Engineer: The target is a DNA topoisomerase type IA zinc finger domain-containing protein from Bacilli, possibly just one domain: MIGTCPKCQHHIVDKGEFLGCDNYPECKFTLPKKWSGKTIPKKNIQELLEKGTTSEIKGFKSKKGKNFNAKLKIVENRVTFDFDK

The starting antibody Fv, numbered sequentially along each chain: VH: EVQLVESGGGVVQPGRSLRLSCAASGFRFDLFYMHWVRQAPGKGLEWVAVISADGSKKYYADSVKGRFTISRDNSKSTLYLQMNNLRAEDTAVYYCARDLNVDDGNSDVPSVAFKYWGQGTLVTVSS VL: QSVLTQPPSVSAAPGQKVTISCSGSSSNIGSQDVSWYQQLPGTAPKLLIYDNDERLSGIPDRFSGSKSGTSATLGITGLQTGDEADYYCGTVDVDLDEVVFGGGTKLTVL

Predicted starting complex, target first:
């Protein structure tokens, strides 16, 4: 069990290729294991599930290969970069 | 038990249209980028098009842009390729292929790691 | 507009090893992950290597991948007659927003 589903309060579990709600198919909520090619640490997955946003994650790569750091957030069941403070 | 099964190929005259389908089973179809890749007889692989999991993003090879339309129906777990104004150089086996990774919702260019492929459907464009 | 260059053919005897190169540019291999595919005659391509050097589950460890700069390499050791196939590299070109493949390399096992 990874954490609590923010949509239906059931459990988020590892489905192999993704993280998904164990109330599937009634709840179709999922999270990716990778964001922009980077595996998201379990701590940050738990932050996303609990708070909807993460602390800063180091070591993302831009399209041109430059390193940068950023936070992530969930918006409408999707992960995106969080630029807010 | 992942399966991808293409259909809709056949022999057509130049200028005509065909619609290809790819029936998917054994995985959460609505979570993955899906691709069409073609291979002319005796030639190499040529990527054709990709569509995002929710259908909102579509990219095409220059050779087919404006003539082909990729689409999907997630309720039927089916991928489509509408091919209009067909030309002799479109003669190929057309494969549907699934990306290795789940679509993460980022607008970055999709991965090229195609873990699953169908067996292909032949399109022959001849006069 | 990427062009991935592979040798058109390579050959070696059973038990030997070969390498297959794939040359690109900074907009593709130089910044993006490379995959390798095997295509046996009359069949669909089969993914061997992804993320430059990761073997797909079930692929023997005599297949290996590597990447340096704008070039990628597939290595095959302990050649078997069943390895006779076409091999393709593939990646994304971020300037074109396209998936690109190499022209393919025909491996003959003599």
């Amino acid at each position: 069990m990874i954490g609590t589903c923010p949509k239906c309060q059931h459990h988020i579990v590892d489905k192999g290729e993704f993280l998904g709600c164990d109330n599937y198919p009634e709840c179709k909520f999922t999270l990716p294991k990778k964001w922009s090619g980077k595996t998201i640490p379990k701590k940050n997955i738990q932050e996303l599930l609990e708070k909807g946003t993460t602390s800063e994650i180091k070591g993302f790569k831009s399209k041109k290969g430059k390193n940068f750091n950023a936070k992530l957030k969930i918006v409408e069941n999707r992960v995106t970069f969080d630029f807010d403070k | 038990e992942v399966q991808l099964v293409e259909s809709g190929g056949g022999v057509v005259q130049p200028g005509r249209s065909l619609r290809l389908s790819c029936a998917a089973s054994g995985f959460r179809f609505d979570l993955f980028y899906m691709h069409w890749v073609r291979q002319a007889p005796g030639k190499g692989l040529e990527w054709v098009a990709v569509i995002s999991a929710d259908g909102s993003k579509k990219y095409y090879a220059d050779s087919v842009k404006g003539r082909f339309t990729i689409s999907r129906d997630n309720s039927k777990s089916t991928l489509y390729l509408q091919m209009n104004n067909l030309r002799a150089e479109d003669t190929a086996v057309y494969y549907c292929a699934r990306d290795l990774n789940v679509d993460d919702g980022n607008s970055d260019v999709p991965s090229v790691a195609f873990k699953y492929w169908g067996q292909g459907t032949l399109v022959t464009v001849s006069s | 507009q990427s062009v991935l260059t592979q040798p058109p053919s390579v050959s070696a005897a059973p038990g030997q090893k070969v390498t297959i190169s794939c040359s690109g540019s900074s907009s593709n291999i130089g910044s993006q992950d490379v995959s390798w595919y095997q295509q046996l005659p009359g069949t669909a391509p089969k993914l061997l290597i992804y993320d430059n050097d990761e073997r797909l589950s079930g692929i023997p460890d005599r297949f290996s991948g590597s990447k340096s700069g704008t070039s990628a390499t597939l290595g095959i050791t302990g050649l078997q007659t069943g390895d006779e196939a076409d091999y393709y590299c593939g990646t994304v070109d971020v300037d074109l927003d396209e998936v690109v493949f190499g022209g393919g390399t025909k491996l003959t096992v003599l």

Analyst: All structures here are models, and all binding effects are predicted by scoring them, not measured.

Engineer: What does light Q32R do?

Analyst: Predicted binding is stronger, so this becomes the template. In CDR-L1, arginine only grazes target Lys63, as glutamine does. Neighboring light Ser31 gains contact with target Lys64, which may help.

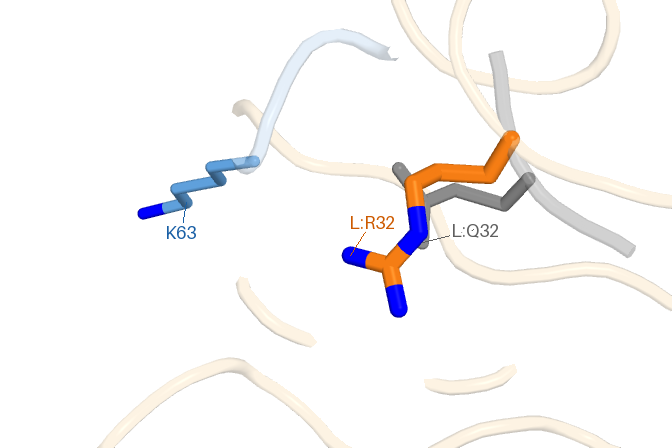
Light Q32R beside target Lys63, with the old side chain gray, the new one orange and target residues blue. Only one of the repeated predictions is pictured each time, with dashes for its possible hydrogen bonds; the text follows the consensus of the predictions, so the two can differ.

Engineer: And light S31E, R32N and D97W together?

Analyst: That candidate ranks far worse. Tryptophan removes light Asp97's salt bridge to target Lys63, light Val94 loses that lysine too, and light Glu31 only skims target Lys64. Poorer contact with both lysines may outweigh new heavy-chain contacts with Lys63.

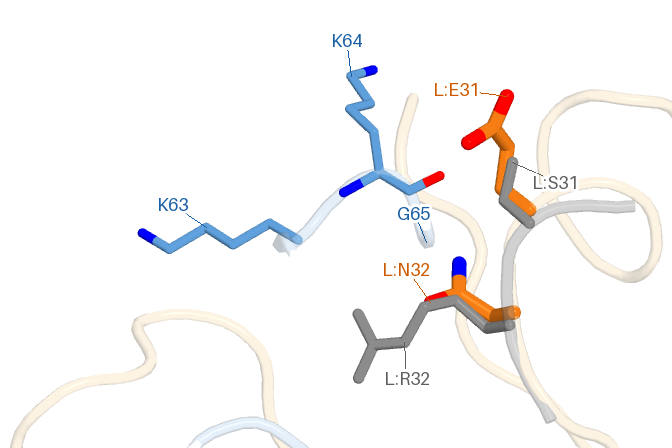
Light S31E and R32N with target Lys63, Lys64 and Gly65.

Engineer: What about heavy D30E with F32W in CDR-H1?

Analyst: The pair is superior by the score and joins the template. Heavy position 30 makes no lasting contact either way. Tryptophan lies against target Glu17 as phenylalanine does, offering a broader ring, and heavy Arg28 gains a hydrogen bond to target Lys28's backbone. Neither swap can take sole credit.

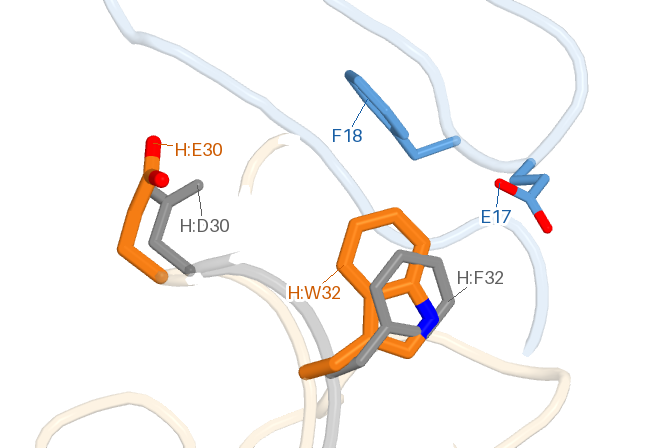
Heavy F32W and D30E with target Glu17 and Phe18.

Engineer: How do heavy L31I, heavy L100R and light S31R fare?

Analyst: Predicted binding is much weaker. Heavy Leu31 touches target Phe18 and Thr30, whereas isoleucine, branching nearer the backbone, keeps only Phe18. Heavy Arg100 loses leucine's faint contact with target Glu17. Light Arg31 loosens contact with target Lys64, possibly through charge repulsion.

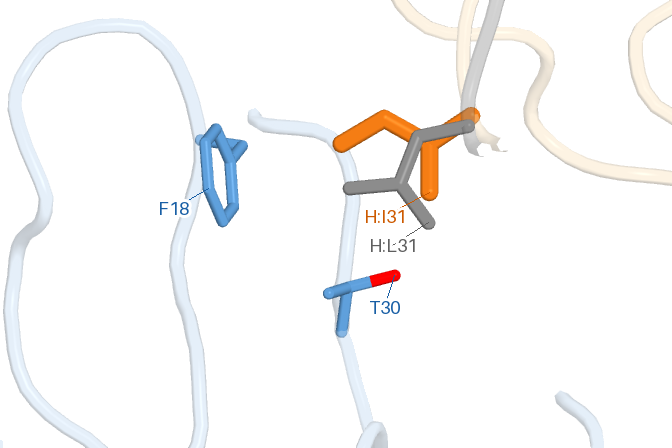
Heavy L31I with target Phe18 and Thr30.

Engineer: Suppose we combine heavy R98S and light D95N?

Analyst: They rank far worse. Each neutral replacement removes a salt bridge, heavy Arg98's to target Glu17 and light Asp95's to target Lys64. In CDR-H3, Val102 also loses target Phe18, and Asp104 loses target Pro32 and Ser36, suggesting that the loop shifts.

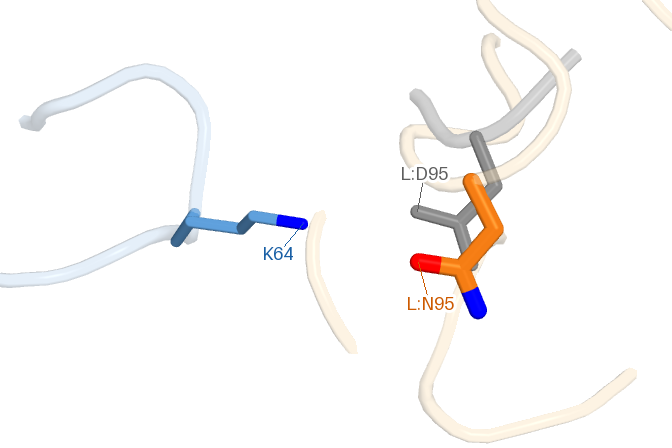
Light D95N beside target Lys64.

Engineer: What happens with heavy L31Y, heavy D103V and light R32D?

Analyst: The candidate is far inferior by the score. No reliable pose emerges, so its contacts cannot be read. Tyrosine might be too bulky for leucine's place against target Phe18 and Thr30, but the other swaps could also matter.

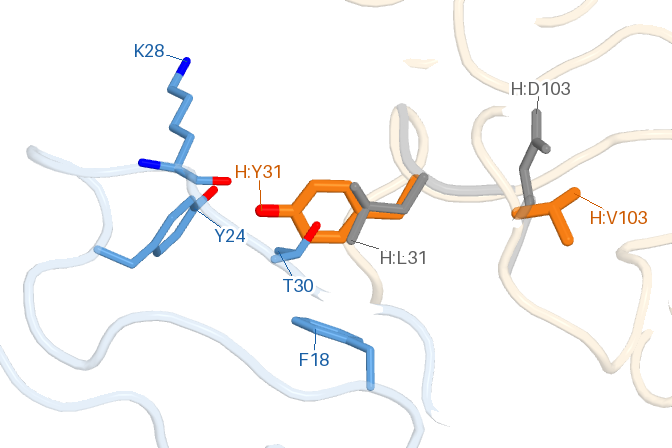
Heavy L31Y and D103V laid onto the earlier pose, with target Phe18, Tyr24, Lys28 and Thr30.

Engineer: And heavy Y33G, heavy V109A and light S31V?

Analyst: This one ranks better, and all three swaps carry forward. Neither heavy position holds the target before or after shrinking. Light Val31 keeps serine's contact with target Lys64 and may suit the lysine's hydrocarbon stem. Heavy Val102 loses target Pro32, however, and the contacts do not clearly explain the gain.

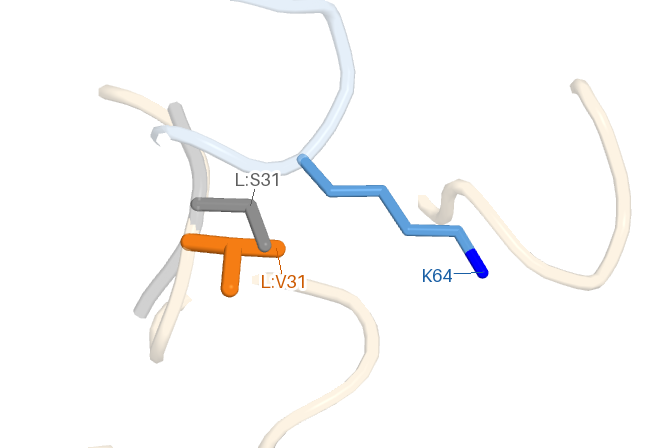
Light S31V beside target Lys64.

Engineer: Where do heavy L31V, heavy A109Q and light R32W leave us?

Analyst: With much weaker predicted binding. Heavy Val31 loses target Phe18 and only brushes Thr30. Light Trp32 trades arginine's hydrogen bond with target Lys63's backbone for contact with Lys61 and Gly65. Heavy Gln109 bonds to that backbone instead, but light Asp97's salt bridge and light Val31's contact disappear.

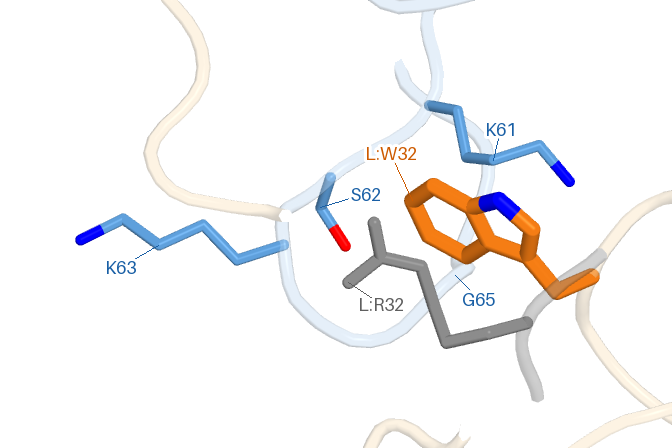
Light R32W with target Lys61, Ser62, Lys63 and Gly65.

Engineer: What about heavy L31V alone?

Analyst: It ranks worse than the template. Valine still touches target Phe18 and Thr30, so the contacts alone do not explain it. Being one carbon smaller, it may fill the space less snugly.

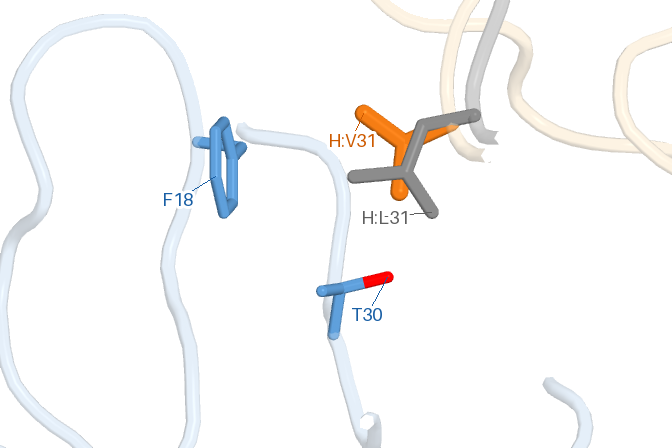
Heavy L31V with target Phe18 and Thr30.

Engineer: How does heavy D104Q do with light D95L?

Analyst: The pair is inferior by the score. Heavy Gln104 stays against target Pro32 and Trp35, but exchanges the hydrogen bond to Ser36's backbone for a backbone-mediated one with target Arg78. The shorter aspartate may fit better. Leucine also ends light position 95's already faint contact with target Lys64.

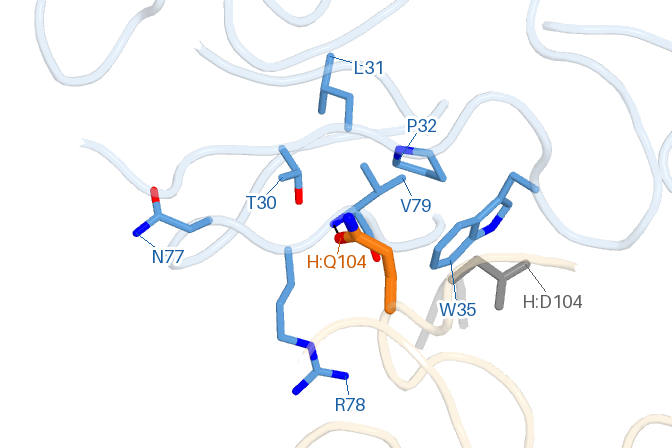
Heavy D104Q with target residues including Pro32, Trp35 and Arg78.

Engineer: What if light R32Q restores the original glutamine?

Analyst: Predicted binding is about the same, and the template keeps arginine. Both residues hydrogen-bond to target Lys63's backbone, and with glutamine, light Asp95 regains its salt bridge to target Lys64. In this background, the positive charge seems dispensable.

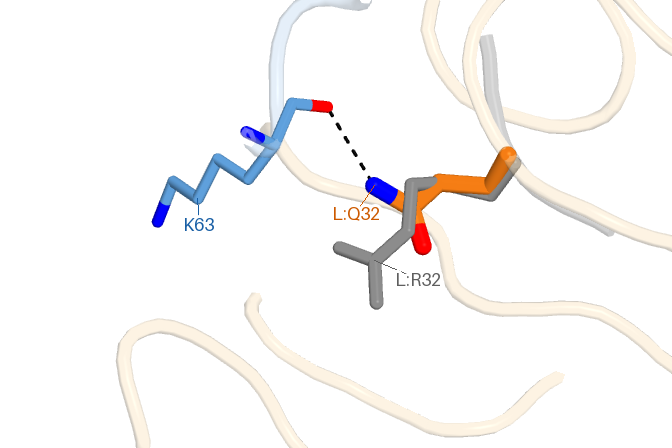
Light R32Q beside target Lys63.

Engineer: And heavy L31W?

Analyst: By the score it is far inferior. Leucine's seat on target Phe18 and Thr30 gives way to no dependable pose at all. With only one swap involved, the likely reading is that the large ring does not fit.

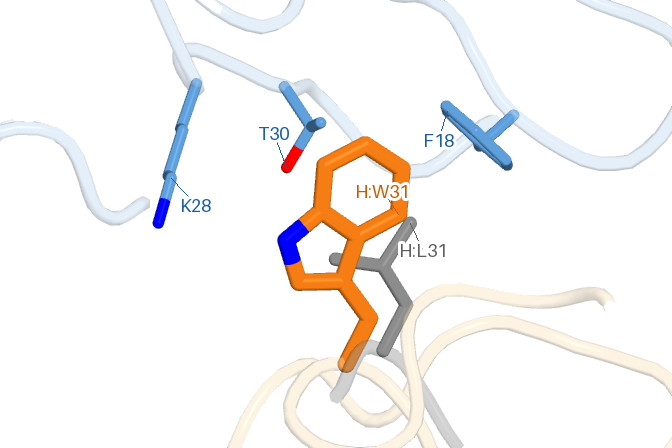
Heavy L31W with target Phe18, Lys28 and Thr30.

Engineer: What comes of heavy R28F, L100F and N106Q?

Analyst: They rank much worse. Heavy Phe28 touches target Phe18 and Tyr24 but cannot make arginine's hydrogen bond to Lys28's backbone. Heavy Phe100 drops the faint contact with target Glu17. Heavy Gln106 stays against target Trp35 and Phe81 without asparagine's bond to Ser36. Retained packing apparently does not offset these losses.

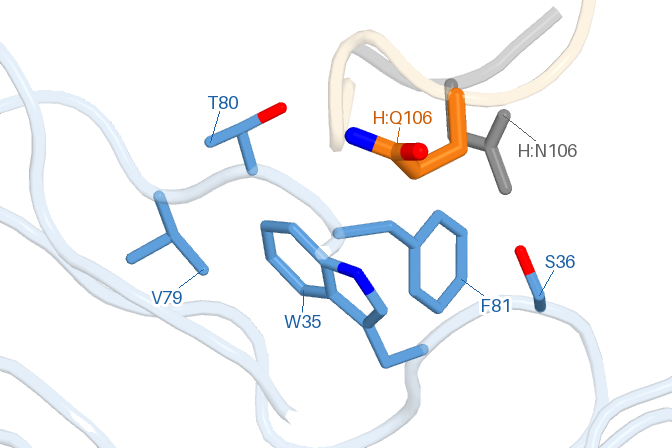
Heavy N106Q with target residues including Trp35, Ser36 and Phe81.

Engineer: How about light V94Q in CDR-L3?

Analyst: Predicted binding is weaker. Valine rests against target Lys63 and Lys64, while glutamine only skims them, and light Val31 loses Lys64 as well. A compact nonpolar group probably suits the lysine stems better.

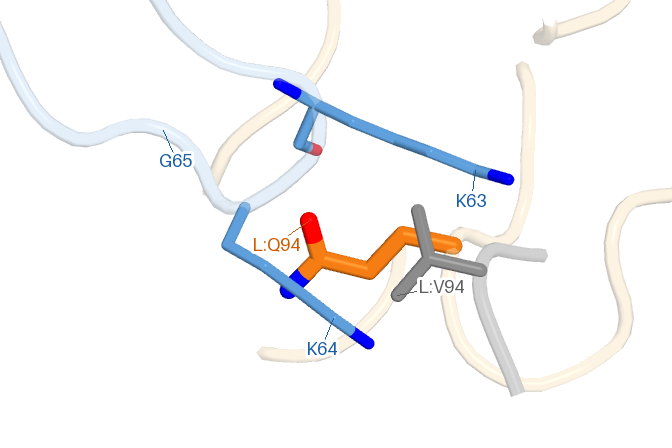
Light V94Q with target Lys63, Lys64 and Gly65.

Engineer: And heavy R98Y with D108E?

Analyst: That ranks far worse. Tyrosine loses arginine's salt bridge to target Glu17 and finds no replacement. Heavy Glu108 gains a backbone hydrogen bond with target Ser36, which aspartate only grazes, but this apparently cannot compensate.

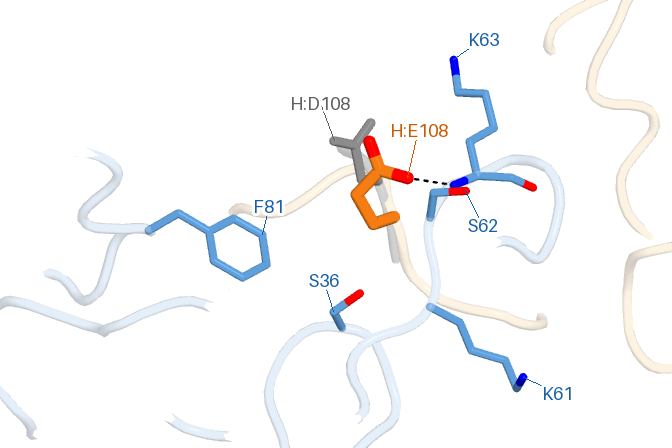
Heavy D108E with target residues including Ser36 and Lys63.

Engineer: What do heavy R98G, heavy N101S and light V31I give?

Analyst: Much weaker predicted binding. Light Ile31 keeps valine's contact with target Lys64, while heavy Ser101 loses a marginal one with target Lys34. Glycine removes the salt bridge to target Glu17, and heavy Val102 and Asp104 again lose contacts, pointing toward CDR-H3.

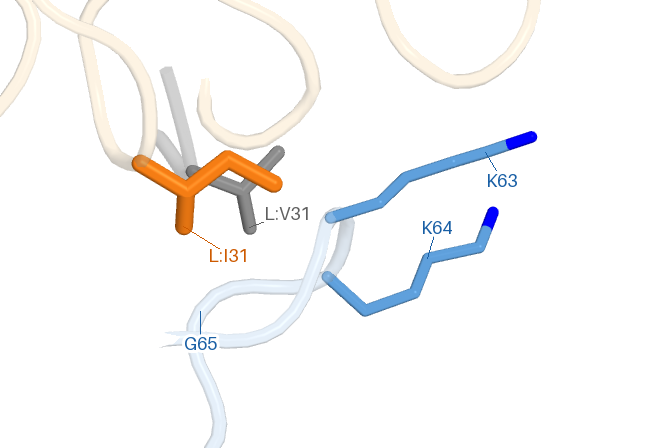
Light V31I with target Lys63, Lys64 and Gly65.

Engineer: And heavy R98Q with N106F?

Analyst: The candidate is far inferior by the score. Neutral glutamine only brushes target Glu17, with no salt bridge. Phenylalanine loses all of asparagine's contacts with target Trp35, Ser36 and Phe81, so an aromatic neighborhood does not guarantee that another ring fits. Heavy Asp104 loses its bond to target Ser36 too.

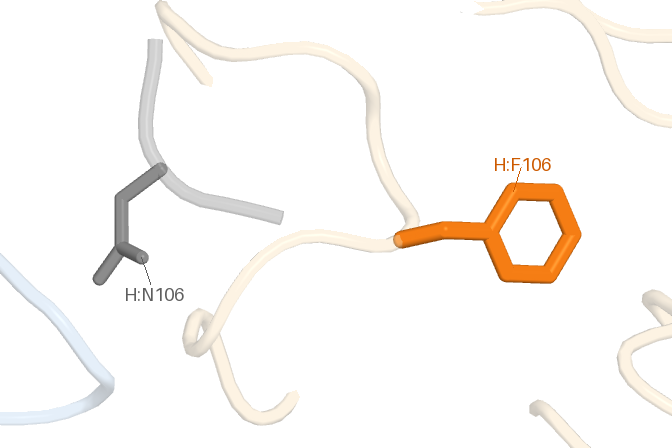
Heavy N106F, with the old binder laid onto the new pose and no target residue close enough to draw.

Engineer: Which design comes out best overall?

Analyst: The template carrying heavy D30E, F32W, Y33G and V109A with light S31V and Q32R. It ranks far better than the start, and its predicted interface is confident.

Its sequence is: VH: EVQLVESGGGVVQPGRSLRLSCAASGFRFELWGMHWVRQAPGKGLEWVAVISADGSKKYYADSVKGRFTISRDNSKSTLYLQMNNLRAEDTAVYYCARDLNVDDGNSDAPSVAFKYWGQGTLVTVSS VL: QSVLTQPPSVSAAPGQKVTISCSGSSSNIGVRDVSWYQQLPGTAPKLLIYDNDERLSGIPDRFSGSKSGTSATLGITGLQTGDEADYYCGTVDVDLDEVVFGGGTKLTVL

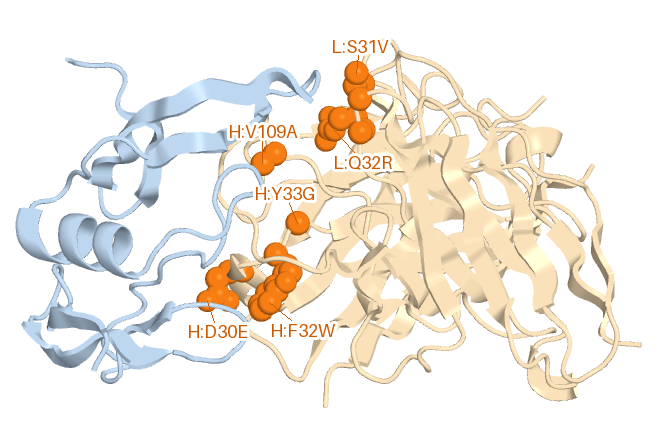
The final complex, with the target pale blue, the binder pale orange and side chains differing from the start as orange spheres.

Engineer: So what does this target want from a binder?

Analyst: Around target Glu17 and Phe18, the predictions favor positive charge and closely fitted packing. Heavy Arg98 and Lys115 pair with Glu17, heavy Trp32 covers both residues, and heavy Val102 meets Phe18. Every candidate replacing Arg98 ranks far worse, though each carries other swaps. Heavy position 31 favors leucine over smaller valine or bulky tryptophan, and heavy Arg28 supplies a hydrogen bond to target Lys28's backbone.

Around target Trp35 and Ser36, they favor short polar side chains, heavy Asp104 and Asn106, which both pack and hydrogen-bond, although neither is changed alone.

At the target's lysines, they favor acids for the charged tips, light Asp51 for Lys34 and light Asp97 for Lys63, with compact nonpolar light Val31 and Val94 alongside Lys64. Light position 32 accepts arginine or glutamine as a donor to Lys63's backbone.

The predictions argue against large rings at heavy 31, glutamine at light 94, and giving up the central salt bridges or hydrogen bonds for extra bulk.